Biochemist: The target is an acyl-CoA thioester hydrolase from Alphaproteobacteria, possibly just one domain of it, and the design is an 88-residue minibinder.

Target sequence: MARSDFKFHVTKRVRYAEIDAQRVVFNSRYLEYFDIGITEYWRAAGVYDRWPDHSSPEFHVARAEVDYKVPILLDEEIDICVRASRVGKSSMTFLFELHGAGKDDLRASGQLINVHVAEAQGAPAPVPDEFLFLFEAFEARALRA

Starting binder: SEKKKLEKEFQKKVKKLTKKYKEAKEGKNSPFLGLAIFLDDDDDTFIAVLYTPSGLERVETDDEEELKKAAKKMAEKFEKEIEEIEKQ

Predicted structure:
Amino acid sequence: MARSDFKFHVTKRVRYAEIDAQRVVFNSRYLEYFDIGITEYWRAAGVYDRWPDHSSPEFHVARAEVDYKVPILLDEEIDICVRASRVGKSSMTFLFELHGAGKDDLRASGQLINVHVAEAQGAPAPVPDEFLFLFEAFEARALRA
Amino acid sequence: SEKKKLEKEFQKKVKKLTKKYKEAKEGKNSPFLGLAIFLDDDDDTFIAVLYTPSGLERVETDDEEELKKAAKKMAEKFEKEIEEIEKQ
């Protein structure tokens, strides 16, 4: 997996509140960065246009993984790179890389495994084909395993 | 490859139609339309997908002639839906 595998990123500046006692980004903030990235990735793929007013299919994070490689410092700008990787029956996997902005400068990598749930019942349910369409079109790649 | 050249040819057409759709829906409360045609790198299979108010249509094929037929029908259907939006 390399930065060139990602078609999408969000740039953000690291703020004072994100730094721990060692003057580096605190480990839990990386999951917040993934959430920022995935939110804007869904927007770029057209999810919020298709499902306005927060009506999109509901997903819950079932697994989160982060590999911490190089610390991120206060006031740095970082690129949060995001892509859909695979779709299972009820789950979608999103891959992430964090880089110094505009650089091939890997600071962290990771993934989120999200499980689709039926709104009425909260039980796992198959990922809707309409939702899958948006990401297959964005990535120009089949995502079903 | 020949499949990659065909993919690029269709993606140019899809890009043109998608632009026409976005222009047609500007300022209107119109239905979502989608058209995507690509070559899956994992198995060299063409995938064509059309989303319209009538539902989702999907064709998977390794046959260039089957792809051309499906893509032509889907593009015509997509364009017809654009024309309905333009009448609004």

What is the site like?

Structural biologist: It is mainly a helix from Asp129 to Ala137, mixing acidic and hydrophobic residues, plus the following loop and Arg50. The binder faces it with three strands and its loop residue Phe32. All structures and outcomes here are computed, and none is measured. Each round changes the parent sequence, the best design so far.

Biochemist: What does L39S+L56R do?

Structural biologist: It is predicted to be deleterious, and the binder has no reliable placement. In the parent, its Leu39 grazes target Ala140 and its Leu56, on the third strand, rests against Asp129. Arginine might pair with that aspartate, but losing both leucines may cost more.

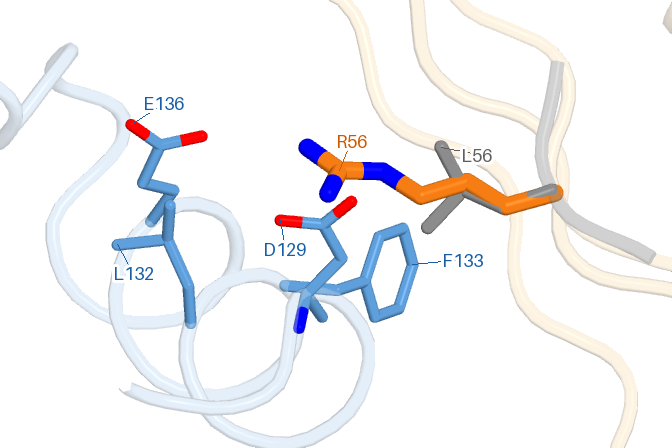
L56R overlaid on the parent's pose near Asp129 and Phe133, with the old side chain gray, the new one orange and target residues blue. Here and below, any dashes link polar atoms that lie close in one sampled model; a bond that most other predictions lack is treated as absent in the text.

Biochemist: And F38M+L39M, on the first strand?

Structural biologist: That scores below the parent. The binder's Phe38 lies against target Glu136, Ala140 and Arg141, where the helix gives way to the loop. Flexible methionine may replace a flat ring poorly, though the docking becomes uncertain and Leu39 changes too.

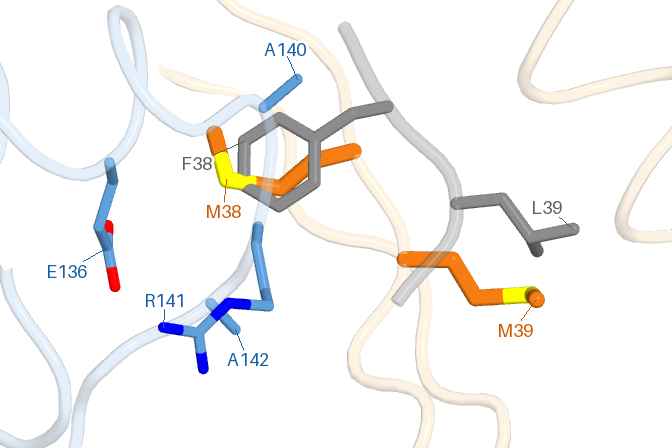
F38M+L39M beside target Glu136, Ala140 and Arg141.

Biochemist: How does Y51F+R58E fare?

Structural biologist: It is predicted to be deleterious, with no dependable binding mode. The binder's Tyr51, on the second strand, hydrogen-bonds to target Arg50 and Glu130, and its Arg58, on the third, forms a salt bridge with Glu136. Phenylalanine lacks the hydroxyl and glutamate reverses the charge, so either could be responsible.

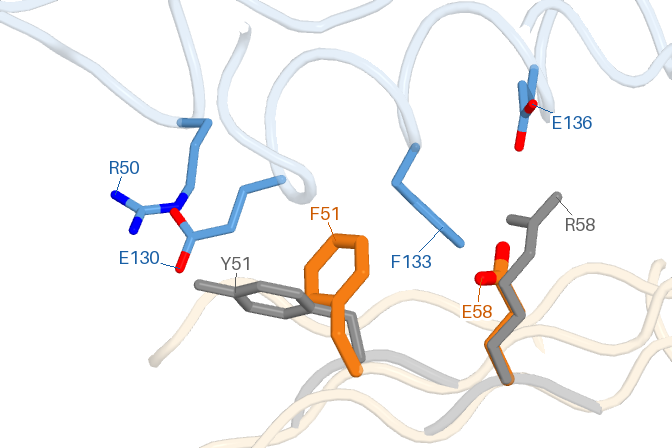
Y51F+R58E overlaid on the parent's pose near target Arg50, Glu130 and Glu136.

Biochemist: What about G34K+F38Q?

Structural biologist: It scores below the parent, and the placement is unresolved. The binder's Gly34, on the first strand, only brushes target Phe133, so lysine may crowd that spot. Glutamine also puts a polar amide where the Phe38 ring packed.

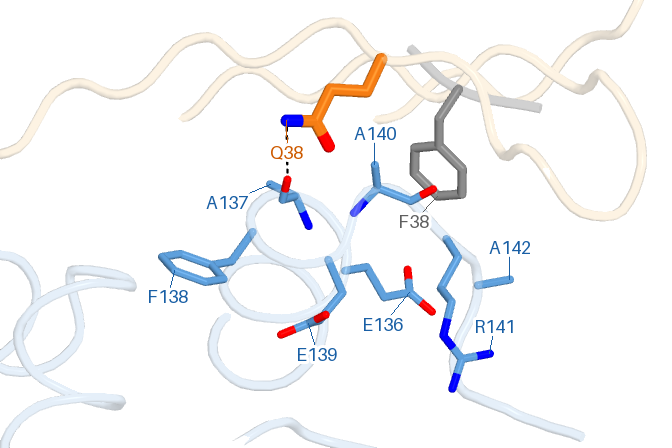
F38Q near target Glu136, Ala140 and Arg141.

Biochemist: F38Y+R58K keeps both the ring and the charge. What happens?

Structural biologist: Even this is predicted to be deleterious, leaving the docking in doubt. Tyrosine's hydroxyl may not fit by the target loop, or the shorter lysine may reach target Glu136 less well than arginine.

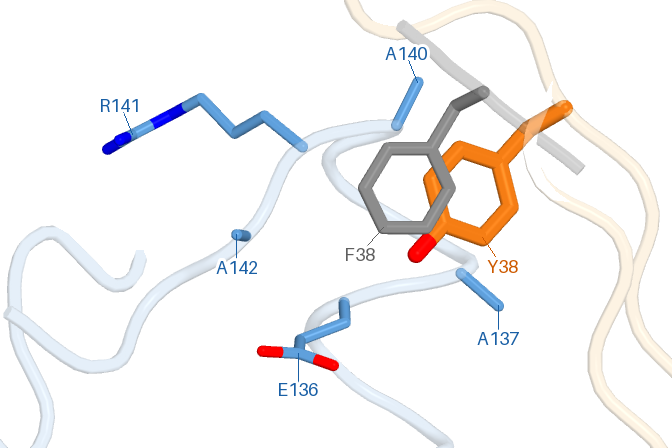
F38Y beside target Glu136, Ala140 and Arg141.

Biochemist: And Q11L+L35A?

Structural biologist: The pair scores below the parent, without a trustworthy placement. The binder's Gln11, in its first helix, skims target Ala140, and Leu35, on the first strand, skims Phe133. Such faint contacts do not explain the result, though shrinking Leu35 could loosen the binder's own fold.

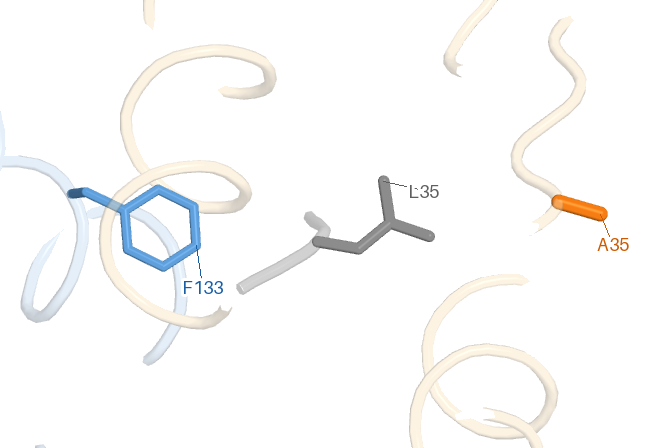
L35A overlaid on the parent's pose near target Phe133.

Biochemist: What comes of F38K+D40F?

Structural biologist: It is predicted to be deleterious. Lysine replaces the Phe38 ring with a positive charge near target Arg141, while a ring replaces the binder's Asp40, which just reaches Ala142. Moving the aromatic along the strand apparently does not compensate, and no clear binding mode emerges.

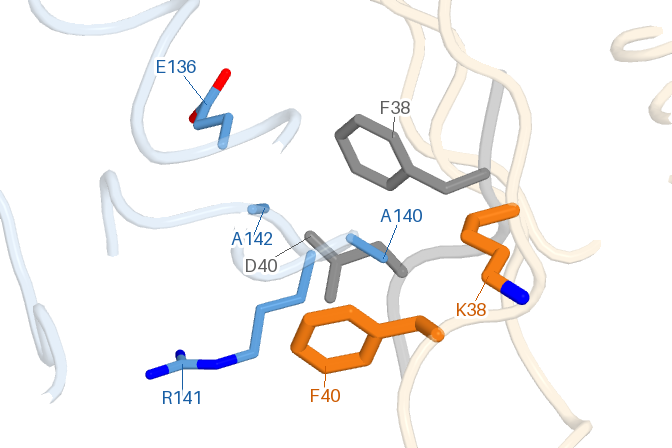
F38K+D40F near target Glu136, Arg141 and Ala142.

Biochemist: How about F38I+L56Y?

Structural biologist: That scores below the parent, with an uncertain placement. Isoleucine is hydrophobic but lacks phenylalanine's broad face, and tyrosine may be too bulky where the binder's Leu56 meets target Asp129.

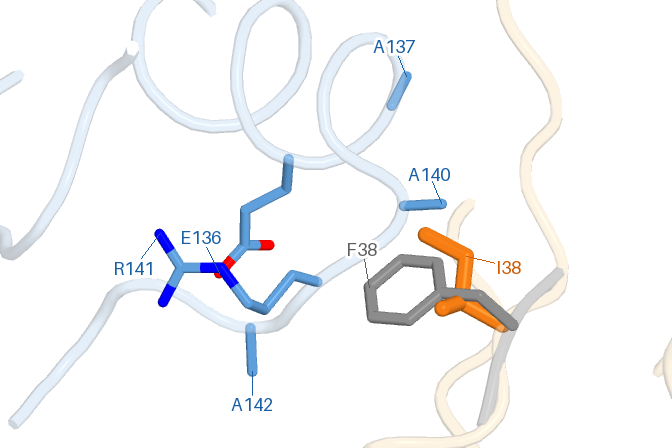
F38I overlaid on the parent's pose near target Glu136, Ala140 and Arg141.

Biochemist: And F10I+R58K?

Structural biologist: This is predicted to be deleterious, and the docking is unreliable. The binder's Phe10, in the first helix, has no lasting target contact, so any effect there is probably indirect. R58K has now appeared in two losing pairs, suggesting, without isolating it, that target Glu136 prefers arginine.

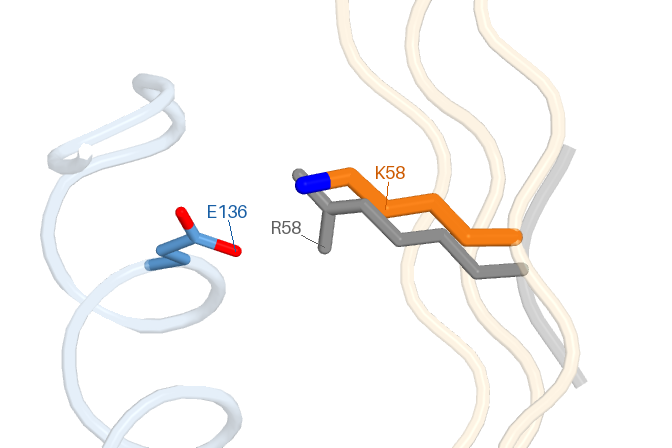
R58K beside target Glu136.

Biochemist: What does I47L+V49M do on the second strand?

Structural biologist: It scores far above the parent and becomes the new parent sequence. The binder's Leu47 lies against target Ala142, as isoleucine did. Val49 met only Phe133, whereas Met49 also reaches Glu136 and Ala137, and Leu56 gains contact with Phe133. The longer methionine plausibly fills space along the helix, although the two changes are not separated.

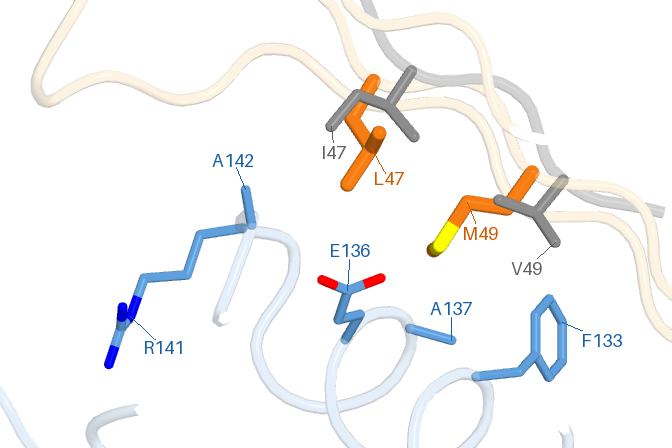
I47L+V49M against target Phe133, Glu136, Ala137 and Ala142.

Biochemist: With those carried forward, what about L35K+R58I?

Structural biologist: It is predicted to be strongly deleterious, and the binder's position becomes unclear. Isoleucine cannot make Arg58's salt bridge to target Glu136, and lysine puts a charge at binder position 35, on the fringe of Phe133.

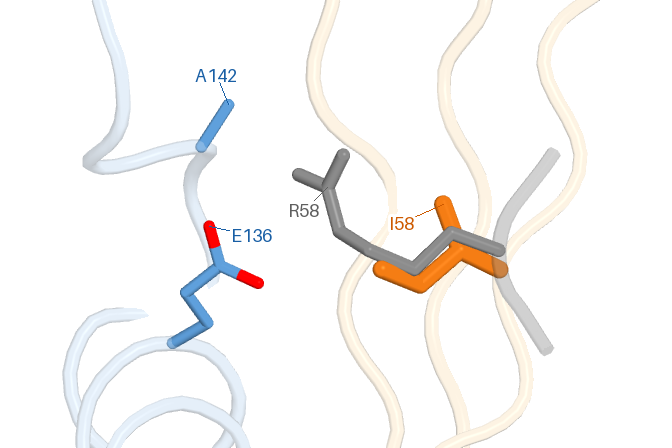
R58I overlaid on the parent's pose near target Glu136 and Ala142.

Biochemist: And L35I+L47F?

Structural biologist: That scores below the parent. The binder's Ile35 still only grazes target Phe133, and Phe47 still meets Ala142, but Phe38 loses its contact with Glu136. The larger ring at 47 may nudge Phe38 on the neighboring strand.

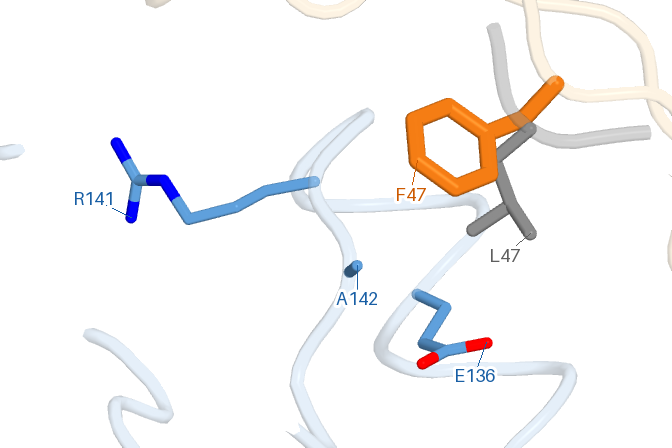
L47F near target Glu136, Arg141 and Ala142.

Biochemist: How does A36S+F38L come out?

Structural biologist: It scores far below the parent, with no convincing placement. The binder's Ala36, on the first strand, sits against target Phe133 and Ala137, a nonpolar patch that may not suit a hydroxyl. Leucine also offers less surface than Phe38.

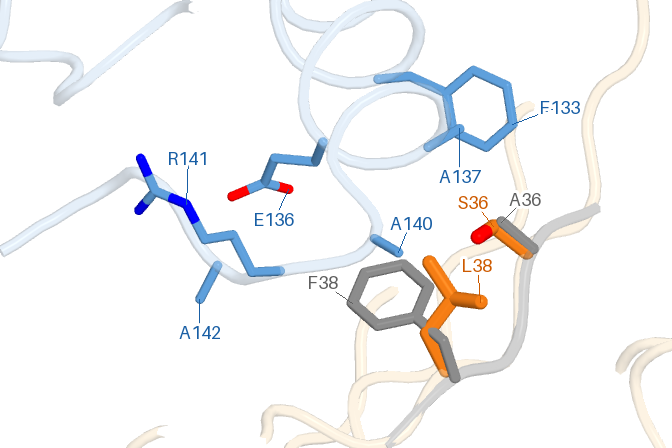
A36S+F38L overlaid on the parent's pose near target Phe133, Ala137 and Arg141.

Biochemist: What about F38Y+L56F?

Structural biologist: It is predicted to be strongly deleterious, leaving the docking unsettled. The binder's Leu56 now fits against both target Asp129 and Phe133, where a rigid ring may be awkward. Tyr38 also loses out a second time, though again alongside another change.

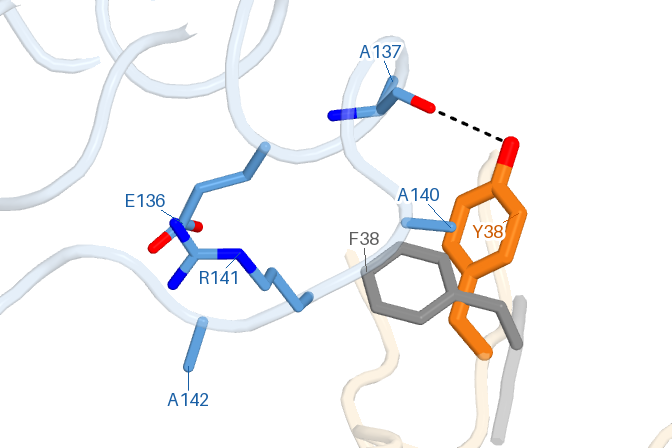
F38Y next to target Glu136, Ala140 and Arg141.

Biochemist: And L39R+M49A?

Structural biologist: The pair scores far below the parent and lacks a reliable binding mode. Alanine cannot span target Phe133, Glu136 and Ala137 as the binder's Met49 does, and probably leaves a gap. Arginine in place of Leu39, at the edge by Ala140, may add to the cost.

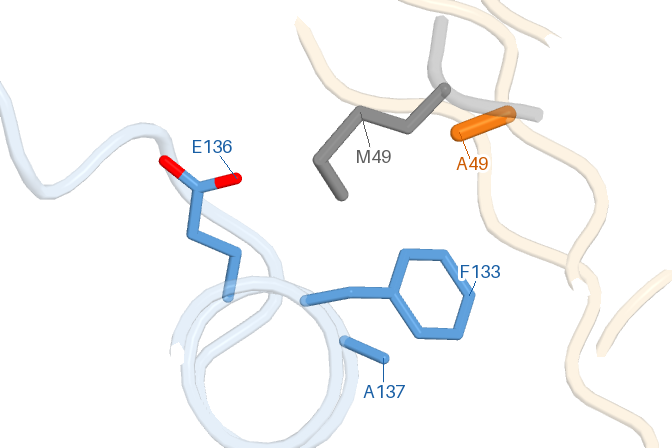
M49A facing target Phe133, Glu136 and Ala137.

Biochemist: What happens with L39W+L47W?

Structural biologist: It is predicted to be strongly deleterious, with the placement in doubt. Two tryptophans may overcrowd the binder where its leucines approach target Ala140 and Ala142. Both aromatics tried at 47 belong to losing pairs, consistent with limited room.

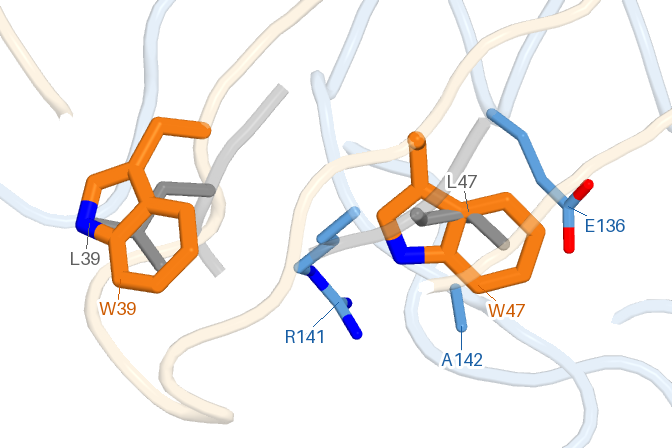
L39W+L47W near target Glu136, Arg141 and Ala142.

Biochemist: And K13L+D41E?

Structural biologist: It scores far above the parent and is carried forward. Neither binder position, 13 in the first helix or 41 in a loop, touches the target steadily before or after. Elsewhere, the binder's Asp42 gains a salt bridge with target Arg141, Leu47 shifts from Ala142 to Glu136, and Leu56 reaches Leu132. The effect looks indirect, perhaps a resettling of the loop or fold, and neither change can be credited alone.

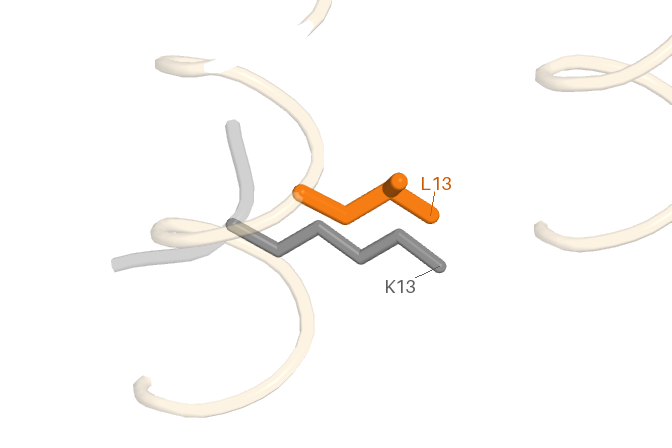
K13L, with no target residue close enough to be drawn.

Biochemist: Which design is best overall?

Structural biologist: The one carrying K13L+D41E+I47L+V49M. It scores far above the start, and its interface is confidently predicted.

Final binder: SEKKKLEKEFQKLVKKLTKKYKEAKEGKNSPFLGLAIFLDEDDDTFLAMLYTPSGLERVETDDEEELKKAAKKMAEKFEKEIEEIEKQ

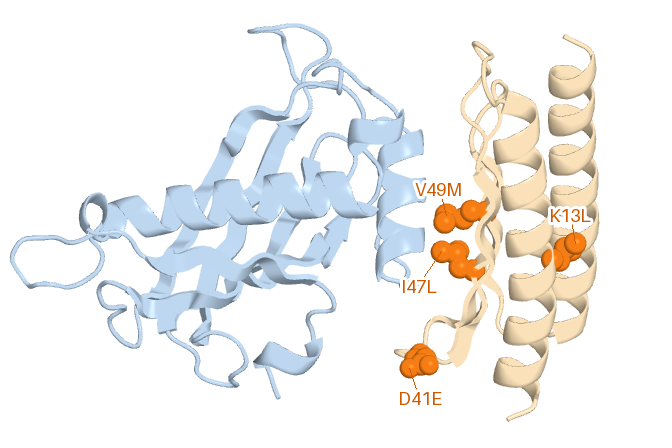
The final complex, with the target pale blue, the binder pale orange and side chains that differ from the start as orange spheres.

Biochemist: So what does this target want from a binder?

Structural biologist: The predictions favor a close hydrophobic fit around target Phe133, made by the binder's Phe32, small Ala36, long and flexible Met49, Tyr51 and Leu56. Toward the target loop, they favor phenylalanine at binder position 38 against Glu136, Ala140 and Arg141, with a medium-sized aliphatic such as leucine at 47.

Matched polar groups surround that patch. The binder's Tyr51 hydrogen-bonds to target Glu130, Arg58 pairs with Glu136, Asp42 pairs with Arg141, and Asp40 hydrogen-bonds to the backbone of Ala142.

The predictions argue against replacing Phe38 or Arg58, even conservatively, shrinking Met49, putting aromatics at 47 or 56, or adding polar groups beside target Phe133. Every change came with a partner, so these are patterns rather than isolated effects, and positions away from the interface can matter too.